A nanobody against a DeoR-type helix-turn-helix protein

A lysine in a loop just ahead of a short helix marked this site, offering both a positive charge and a hydrocarbon stem. Beside it lay a proline and a patch of aliphatic side chains on neighbouring strands. The target was an HTH deoR-type domain-containing protein from a Flavobacteriia bacterium, and the binder was a nanobody of 116 residues. All structures, and every gain, loss or tie in binding, were computed rather than measured.

Target sequence, possibly a single domain of the protein: MYFLDKLNVLTQRLDAKYDVFKSKGRYLNERQKEIKEYLIINQPLKISDIAKRFENININTIKKDLQYMKKEQIIISVGKGKGTIYLIEKEK

Starting nanobody: QVQLQESGGGLVQPGGSLRLSCAASGDVSSIDFVGWYRQSPGKQRELVATILSGGDTHHVYSVKGRFTISRENAKNAWYLQMNSLKPEDTGVYYCHAGLDNNGHSWGQGTQVTVSS

Predicted complex (target, then binder):
Amino acid sequence: MYFLDKLNVLTQRLDAKYDVFKSKGRYLNERQKEIKEYLIINQPLKISDIAKRFENININTIKKDLQYMKKEQIIISVGKGKGTIYLIEKEK
Amino acid sequence: QVQLQESGGGLVQPGGSLRLSCAASGDVSSIDFVGWYRQSPGKQRELVATILSGGDTHHVYSVKGRFTISRENAKNAWYLQMNSLKPEDTGVYYCHAGLDNNGHSWGQGTQVTVSS
């Protein structure tokens, strides 16, 4: 029983890593994964919402993260400047 | 603080049209963007369309060309014009506002049912 429980936990962790890798977010660093998870739960978000959640991180780093994630089609943005909102659009 | 009130939902046949309205009251100058969301039974709430205070809009792929979000600043009101309605558009439609203090406000929802 203990051995099977250990295998089940390991399998769940590997499945989670595979799902992240297989999605278009597979090359996200840990901070970018956290941003994606925060969006999934709380979208739509402004850059200021995200910066407030990750207040120990320079806002320019967060901006670069969002630009990369947008380029990789993990997120979309609407608007320009400070009023821009970010969200994950569900594929059809 | 901002309060939102939706109206305009109802029962329509496939191919029909409805116009949803969202009236805002309270600190309406704090609104940075407004969106319409919908929730079908057994599904997560999903974005339908959003409009920023600067006028930029976004419509999700499934409604693009059929639905149009708009606003009337003089009345602190936003609209969702829904044309060519399909049974899959059935759900509770919520008005949502994102605020300049990073707060969010939601209406109570209005039912839209597209059925023969």
């Amino acid at each position: 029983m203990y051995f099977l429980d250990k295998l089940n936990v390991l399998t769940q962790r590997l499945d989670a890593k595979y799902d992240v890798f297989k999605s278009k977010g597979r090359y996200l660093n840990e901070r970018q994964k956290e941003i994606k998870e925060y969006l999934i739960i709380n979208q739509p978000l402004k850059i200021s919402d995200i910066a407030k959640r990750f207040e120990n991180i320079n806002i320019n780093t967060i901006k670069k993260d969002l630009q990369y994630m947008k380029k990789e089609q993990i997120i979309i943005s609407v608007g320009k400047g400070k009023g821009t909102i970010y969200l994950i659009e569900k594929e059809k | 603080q901002v309060q939102l009130q939706e109206s305009g939902g109802g029962l329509v046949q496939p191919g029909g049209s409805l116009r949803l309205s969202c009236a805002a009251s309270g600190d309406v100058s704090s609104i940075d963007f407004v969106g319409w969301y919908r929730q079908s039974p057994g599904k997560q709430r999903e974005l339908v369309a959003t409009i920023l205070s600067g006028g930029d809009t976004h419509h999700v792929y499934s409604v693009k060309g059929r639905f149009t979000i708009s606003r009337e600043n003089a009345k602190n009101a936003w609209y969702l014009q829904m044309n060519s309605l399909k049974p899959e558009d059935t759900g509770v439609y919520y008005c949502h506002a994102g605020l300049d203090n990073n707060g969010h406000s939601w209406g109570q929802g209005t039912q839209v049912t597209v059925s023969s």

Residues are numbered sequentially along each chain, not by an antibody scheme. The lysine was the target's K46. At the start it formed a salt bridge with the binder's D32 and a hydrogen bond with the backbone of the binder's L99. F33 in CDR1 lay against the target's P44, K46 and I85, while CDR2 covered the strands. Each step was made on the baseline, the best design up to that point.

The first step was T57→W/N102→Q. T57 in CDR2 had only grazed the target's V78, while N102 in CDR3 had hydrogen-bonded to the target's S48 and rested against D49. Versus the baseline, the variant was probably about as good a binder, and it was not kept. W57 still only grazed V78, and Q102 touched S48 without the hydrogen bond, suggesting that this bond was dispensable.

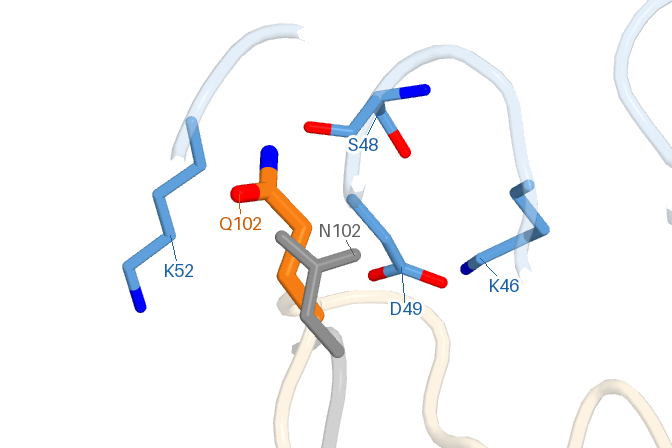
N102→Q near the target's K46, S48, D49 and K52, with the old side chain gray, the new one orange and target residues blue. The close-ups each come from a single predicted structure, whose polar contacts are dashed; some don't hold up in repeat predictions, and the text doesn't count them.

Next came D100→Y/N102→G/H104→F, all in CDR3. On the target, D100 had brushed K46, N102 had held S48 and D49, and H104 had brushed P44 and D49. The binder was expected to bind about as tightly, so the baseline stood. The pose shifted: G102 made a backbone hydrogen bond to K46, and neither new ring found a firm contact. The binder's D32 traded its salt bridge for a hydrogen bond to the K80 backbone, and its F33 left P44 and K46 for V78 and G79. Gains and losses apparently cancelled.

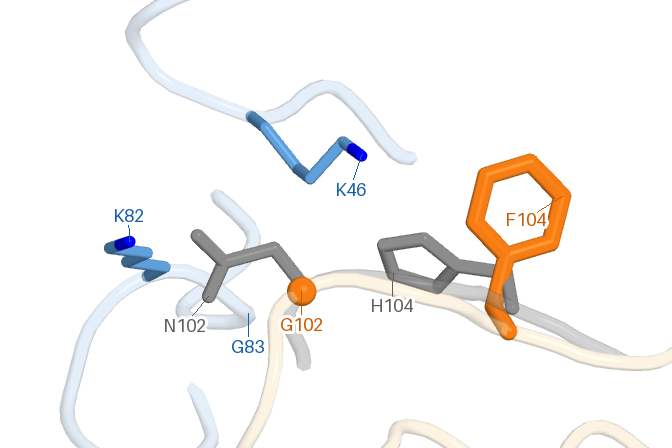
N102→G/H104→F near the target's K46, K82 and G83, with the old binder laid onto the new pose.

N102→H alone replaced the amide that met the target's S48 and D49. The predicted outcome was no real change in binding, and the mutation was set aside. H102 hydrogen-bonded to D49 and lay against S48 and K52, while the binder's T50 lost the target's I85. An imidazole seemed to serve this polar helix about as well as an amide.

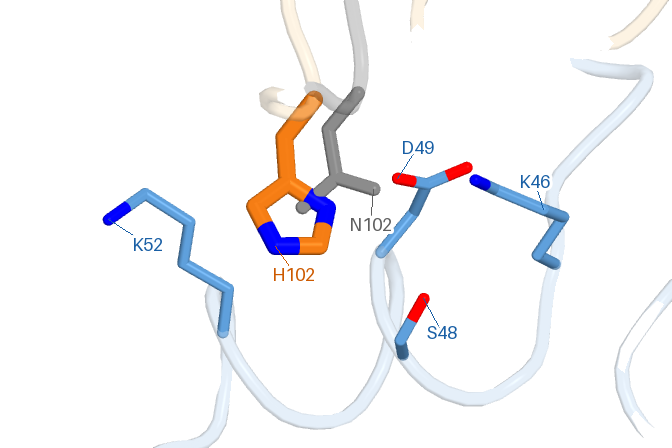
N102→H beside the target's K46, S48, D49 and K52.

H58→W changed a CDR2 residue that had rested on the target's I76 and V78. Binding was expected to increase, and the variant became the baseline. W58 kept those contacts and reached L87, probably because an indole covers more of an aliphatic patch than the smaller, more polar imidazole. Elsewhere, the binder's N102 gained a hydrogen bond to D49, while its Y37 lost P44 and its T50 lost I85.

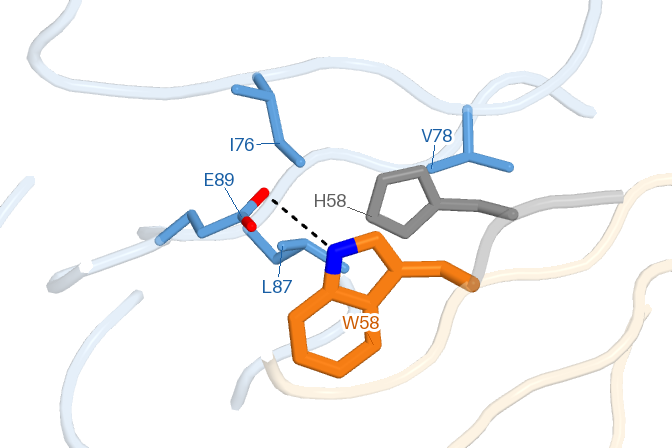
H58→W among the target's I76, V78, L87 and E89.

L52→A shortened a CDR2 side chain that had lain against the target's V78 and I85. The prediction judged it stabilizing for binding, and it was carried forward. A52 still reached both residues, the binder's T50 regained I85, and its framework L47 met the target's Q43. Leucine had perhaps been too bulky to let the surfaces settle together.

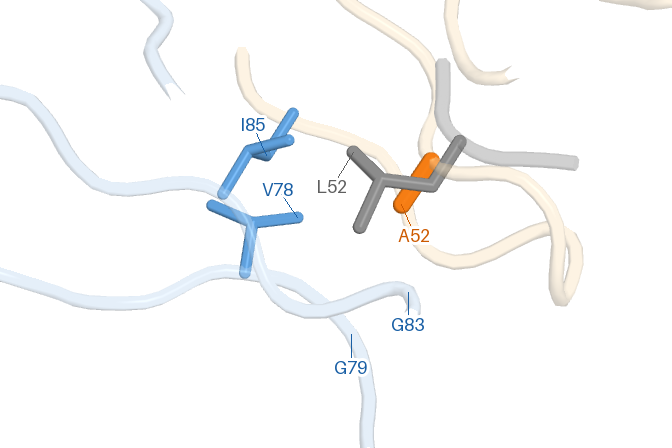
L52→A near the target's V78, G79, G83 and I85, with the old binder laid onto the new pose.

The following step was F33→Y/A52→L/N102→S. F33 had contacted the target's P44, K46 and I85, A52 had met V78 and I85, and N102 had hydrogen-bonded to S48 and D49 and touched K52. Versus the baseline, this was probably a far weaker binder, and it was dropped. Y33 hydrogen-bonded to the P44 backbone but lost K46, and S102 kept only the bond to D49. The contacts that had arrived with A52 disappeared, as did one between the binder's W58 and the target's E89. Renewed crowding at 52 was plausible, though any of the mutations could have contributed.

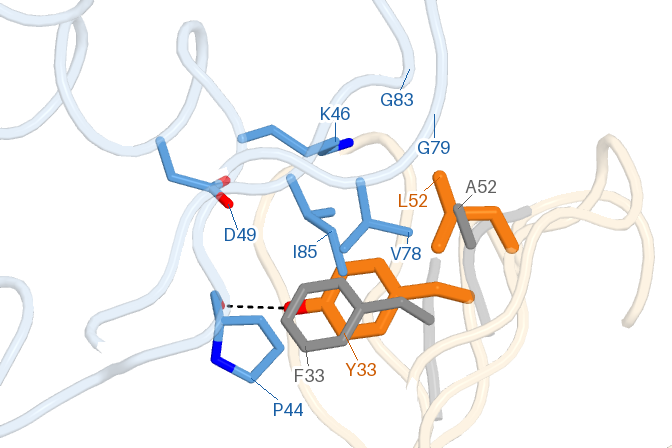
F33→Y/A52→L near the target's P44, K46, V78 and I85.

F33→Q/T50→M altered the ring against the target's P44, K46 and I85, and a CDR2 threonine that now touched P44 and I85. The binder was expected to bind much less tightly, and the baseline stayed. No reliable pose emerged. A flexible amide may have been a poor substitute for the ring on this nonpolar surface, but the methionine's share was unknown.

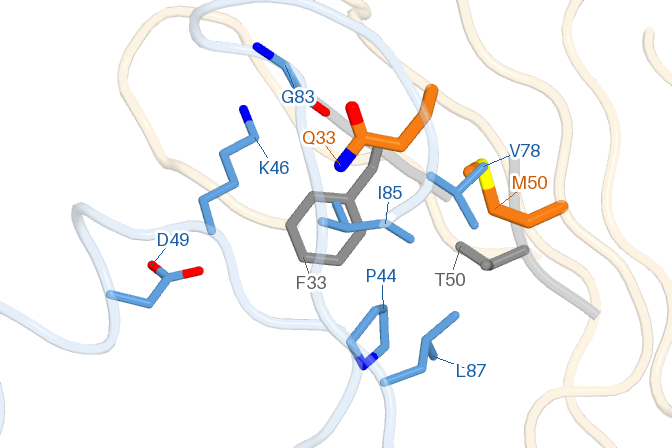
F33→Q/T50→M near the target's P44, K46, I85 and L87.

L99→D/D100→L exchanged neighbours in CDR3, where L99 had bonded to the target's K46 through its backbone and D100 had only skimmed it. The predicted outcome was essentially unchanged binding, and the exchange was not adopted. D99 made the same bond and L100 remained marginal. A main-chain hydrogen bond can survive a change of side chain, which likely explained the tolerance.

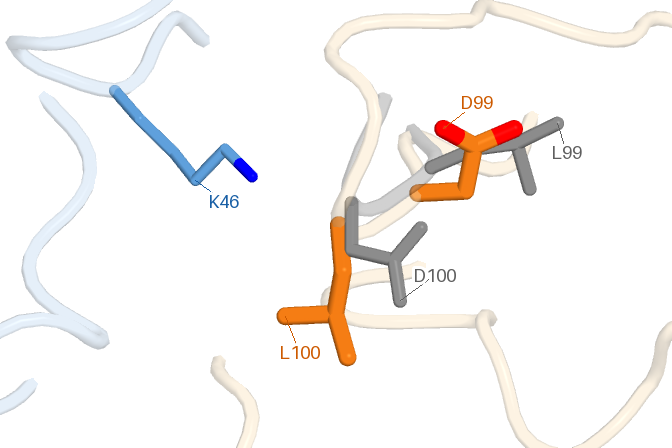
L99→D/D100→L beside the target's K46.

In T50→N/S53→H, the threonine had lain on the target's P44 and I85, and the serine had been at the fringe of G83. Binding was expected to fall sharply, and the variant was discarded. The pose moved, N50 held only I85, and H53 found no lasting partner. The binder's A52, W58 and N102 lost the target's I85, E89 and K52, respectively. Either a more polar group against the nonpolar patch or added bulk at 53 could have unsettled the fit.

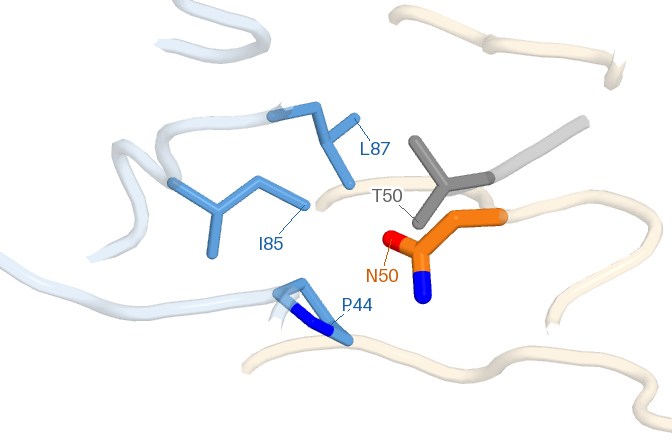
T50→N near the target's P44, I85 and L87.

F33→W/W58→H/D100→E followed. On the target, F33 had touched P44, K46 and I85, W58 had spanned I76, V78, L87 and E89 with a hydrogen bond to the last, and D100 had grazed K46. The set was predicted to be destabilizing and was not kept. W33 lost K46, H58 lost E89, and E100 stayed peripheral, while the binder's L47 parted from Q43 and P44. The result fitted the earlier preference for tryptophan at 58, without excluding a cost at 33.

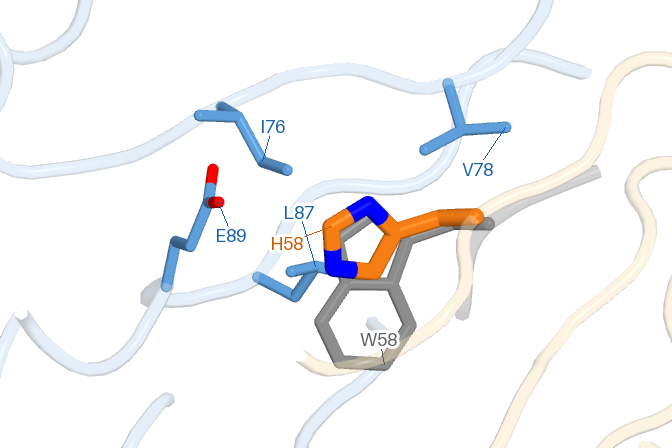
W58→H among the target's I76, V78, L87 and E89.

T50→Y/G54→S changed the threonine on the target's P44 and I85, and a CDR2 glycine with no persistent contact. The variant was probably the stronger binder and became the baseline. Y50 lay against P44, and S54 lightly touched G79 and K80. The binder's framework R45 gained a hydrogen bond to the I41 backbone, while its Y37 lost one to the Q43 backbone and its A52 lost I85. Aromatic rings often sit well on proline, which may have helped, but neither mutation was tested alone.

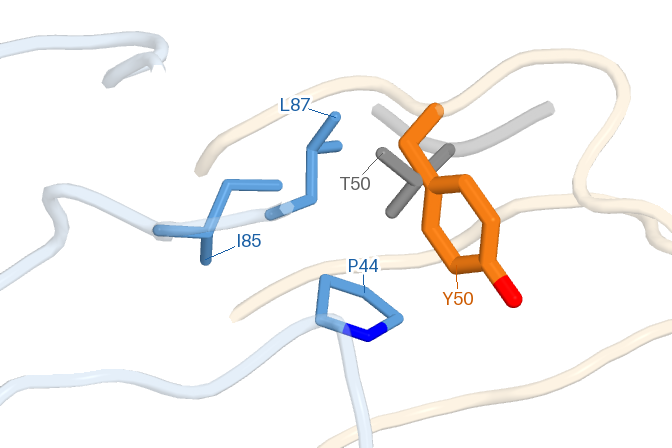
T50→Y near the target's P44, I85 and L87.

F33→N/W58→M/N102→L replaced the ring on the target's P44, K46 and I85, the indole spanning I76, V78, L87 and E89, and the amide at S48, D49 and K52. The binder was expected to bind far less tightly, and the baseline held. The complex could not be modelled with confidence. Losing both aromatic surfaces and a polar partner for the helix probably removed too much at once.

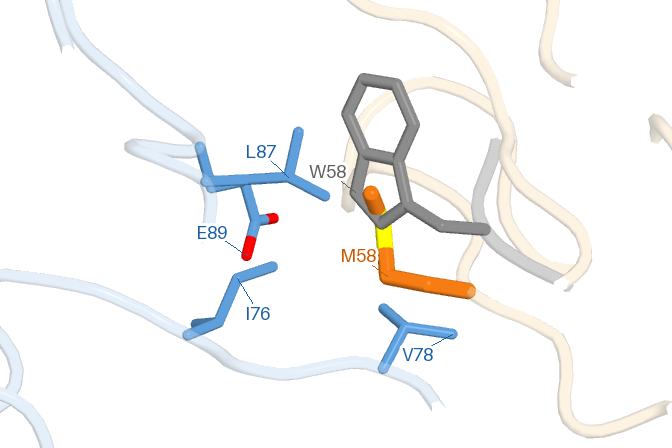
W58→M among the target's I76, V78, L87 and E89.

In Y50→F/W58→Y/D100→G, Y50 had rested on the target's P44, W58 had covered the strand patch and bonded to E89, and D100 had brushed K46. The predicted outcome was a large loss of binding, so none was retained. There was no dependable pose to inspect. Aromatic character at 50 and 58 apparently did not suffice, although glycine might also have loosened CDR3.

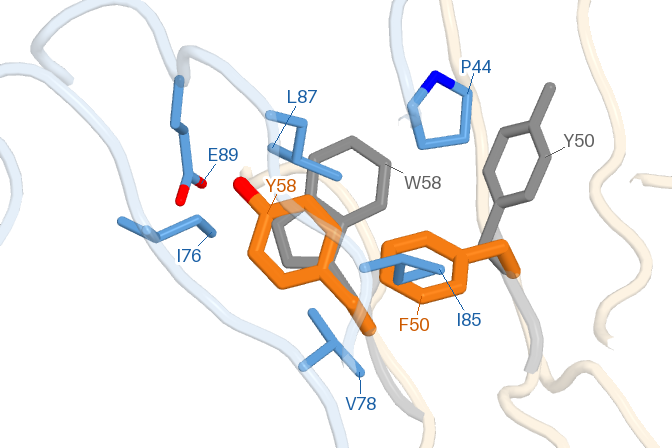
Y50→F/W58→Y near the target's P44, I76, V78, L87 and E89, with the variant laid onto the earlier design's pose.

S54→V/D56→K/D100→S altered a serine skimming the target's G79 and K80, a CDR2 aspartate against G79, and the aspartate at the edge of K46. Binding was expected to decrease greatly, and the variant was dropped. Its placement on the target was uncertain. A positive charge near the target's K80 may have been unfavourable, but the mutations could not be separated.

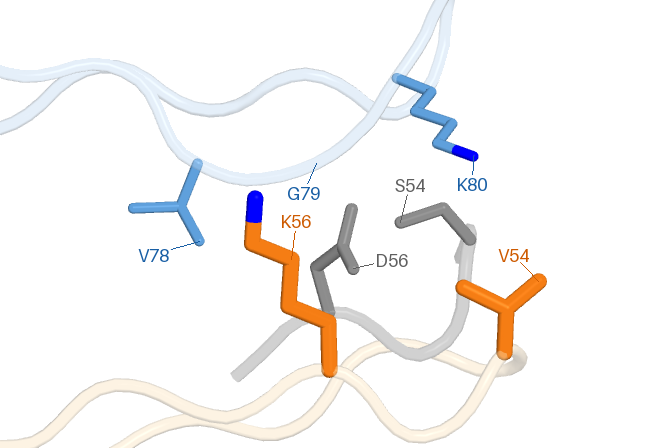
S54→V/D56→K near the target's V78, G79 and K80.

D100→S/N102→H/H104→N returned to CDR3. D100 had grazed the target's K46, N102 had engaged S48, D49 and K52, and H104 had grazed P44 and D49. The combination was predicted to be stabilizing and became the baseline. H102 hydrogen-bonded to D49 and lay against S48 and K52, while S100 and N104 made no stable contact. The binder's R45 exchanged its bond to I41 for a salt bridge with the target's D5, its Y37 and A52 recovered Q43 and I85, and its L47 lost P44. Since N102→H alone had been neutral on an earlier baseline, the gain may have come from this wider reseating.

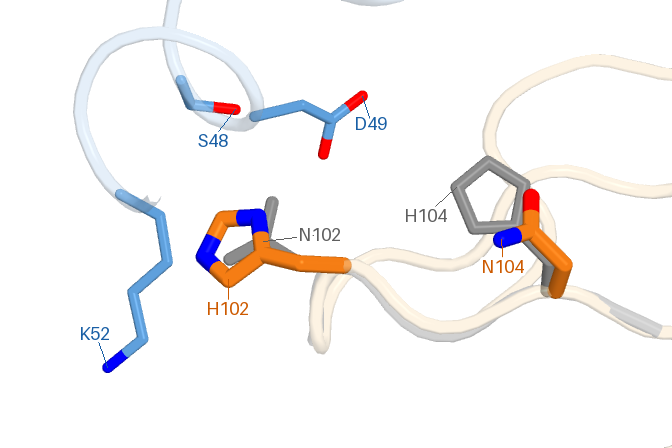
N102→H/H104→N near the target's S48, D49 and K52, with the old binder laid onto the new pose.

D56→Q changed only the aspartate against the target's G79. Versus the baseline, it was probably a much weaker binder and was not kept. No credible pose was obtained. The modest G79 contact did not explain so large an effect. The short, negative side chain may have complemented the nearby K80 or supported the CDR2 turn, and either role would also fit the result with lysine.

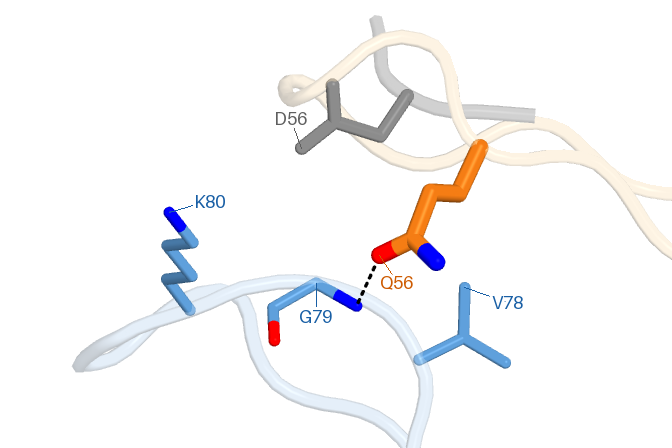
D56→Q near the target's V78, G79 and K80.

S54→I replaced the serine at the margin of the target's G79 and K80. The binder was expected to bind less tightly, and the baseline remained. I54 found no consistent contact. The binder's R45 lost its salt bridge to D5, its Q44 lost T11, and its Y61 gave up a backbone bond to E89 while gaining contact with K92. A branched hydrophobic residue probably suited this turn poorly, in keeping with the valine-containing variant.

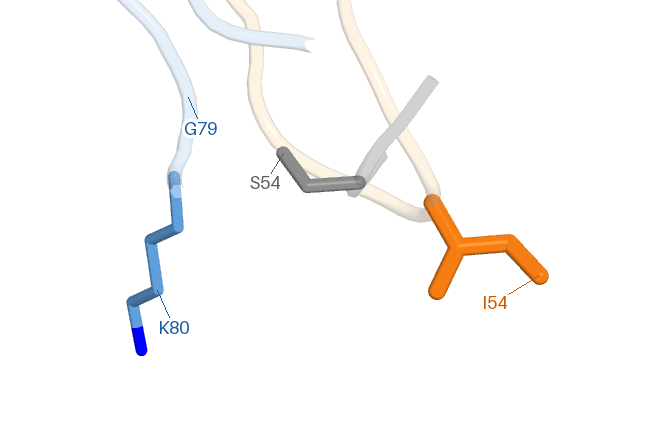
S54→I near the target's G79 and K80.

The best design carried T50→Y/L52→A/G54→S/H58→W/D100→S/N102→H/H104→N. It was predicted to bind far better than the starting nanobody, with a confidently modelled interface.

Final nanobody: QVQLQESGGGLVQPGGSLRLSCAASGDVSSIDFVGWYRQSPGKQRELVAYIASSGDTWHVYSVKGRFTISRENAKNAWYLQMNSLKPEDTGVYYCHAGLSNHGNSWGQGTQVTVSS

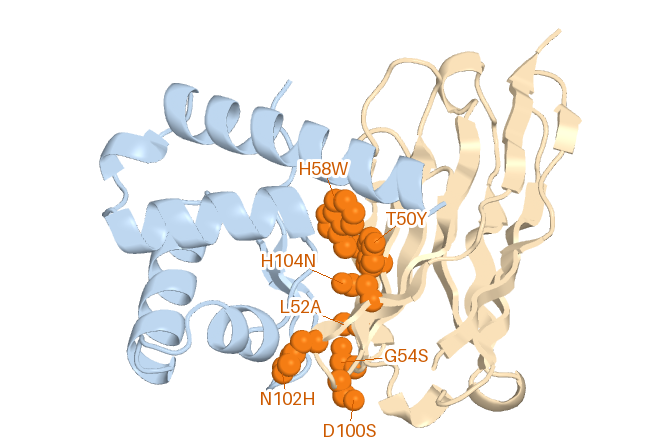
The whole final complex, with the target pale blue, the binder pale orange and the side chains that differ from the start as orange spheres.

For this target, the predictions favored aromatic cover for the nonpolar surface: the binder's W58 over I76, V78 and L87 with a hydrogen bond to E89, F33 against P44, K46 and I85, and Y50 on P44. The support for F33 and Y50 came only from combined mutations. They also favored a small residue at binder position 52, serine over isoleucine at 54, and aspartate at 56.

Around this core, the favored design held the target's K46 with D32 and the backbone at 99, and met D49 with a hydrogen-bonding residue at 102, either histidine or asparagine. Its framework contributed too, with R45 pairing with the target's D5, Q44 against T11 and D15, L47 against Q43 and L87, and Y37 and Y61 bonding to Q43 and E89. Binder positions 57, 99, 100 and 104 appeared more tolerant of side-chain changes. The predictions argued against replacing F33, W58 or D56, restoring bulk at 52, and placing a branched hydrophobic side chain at 54.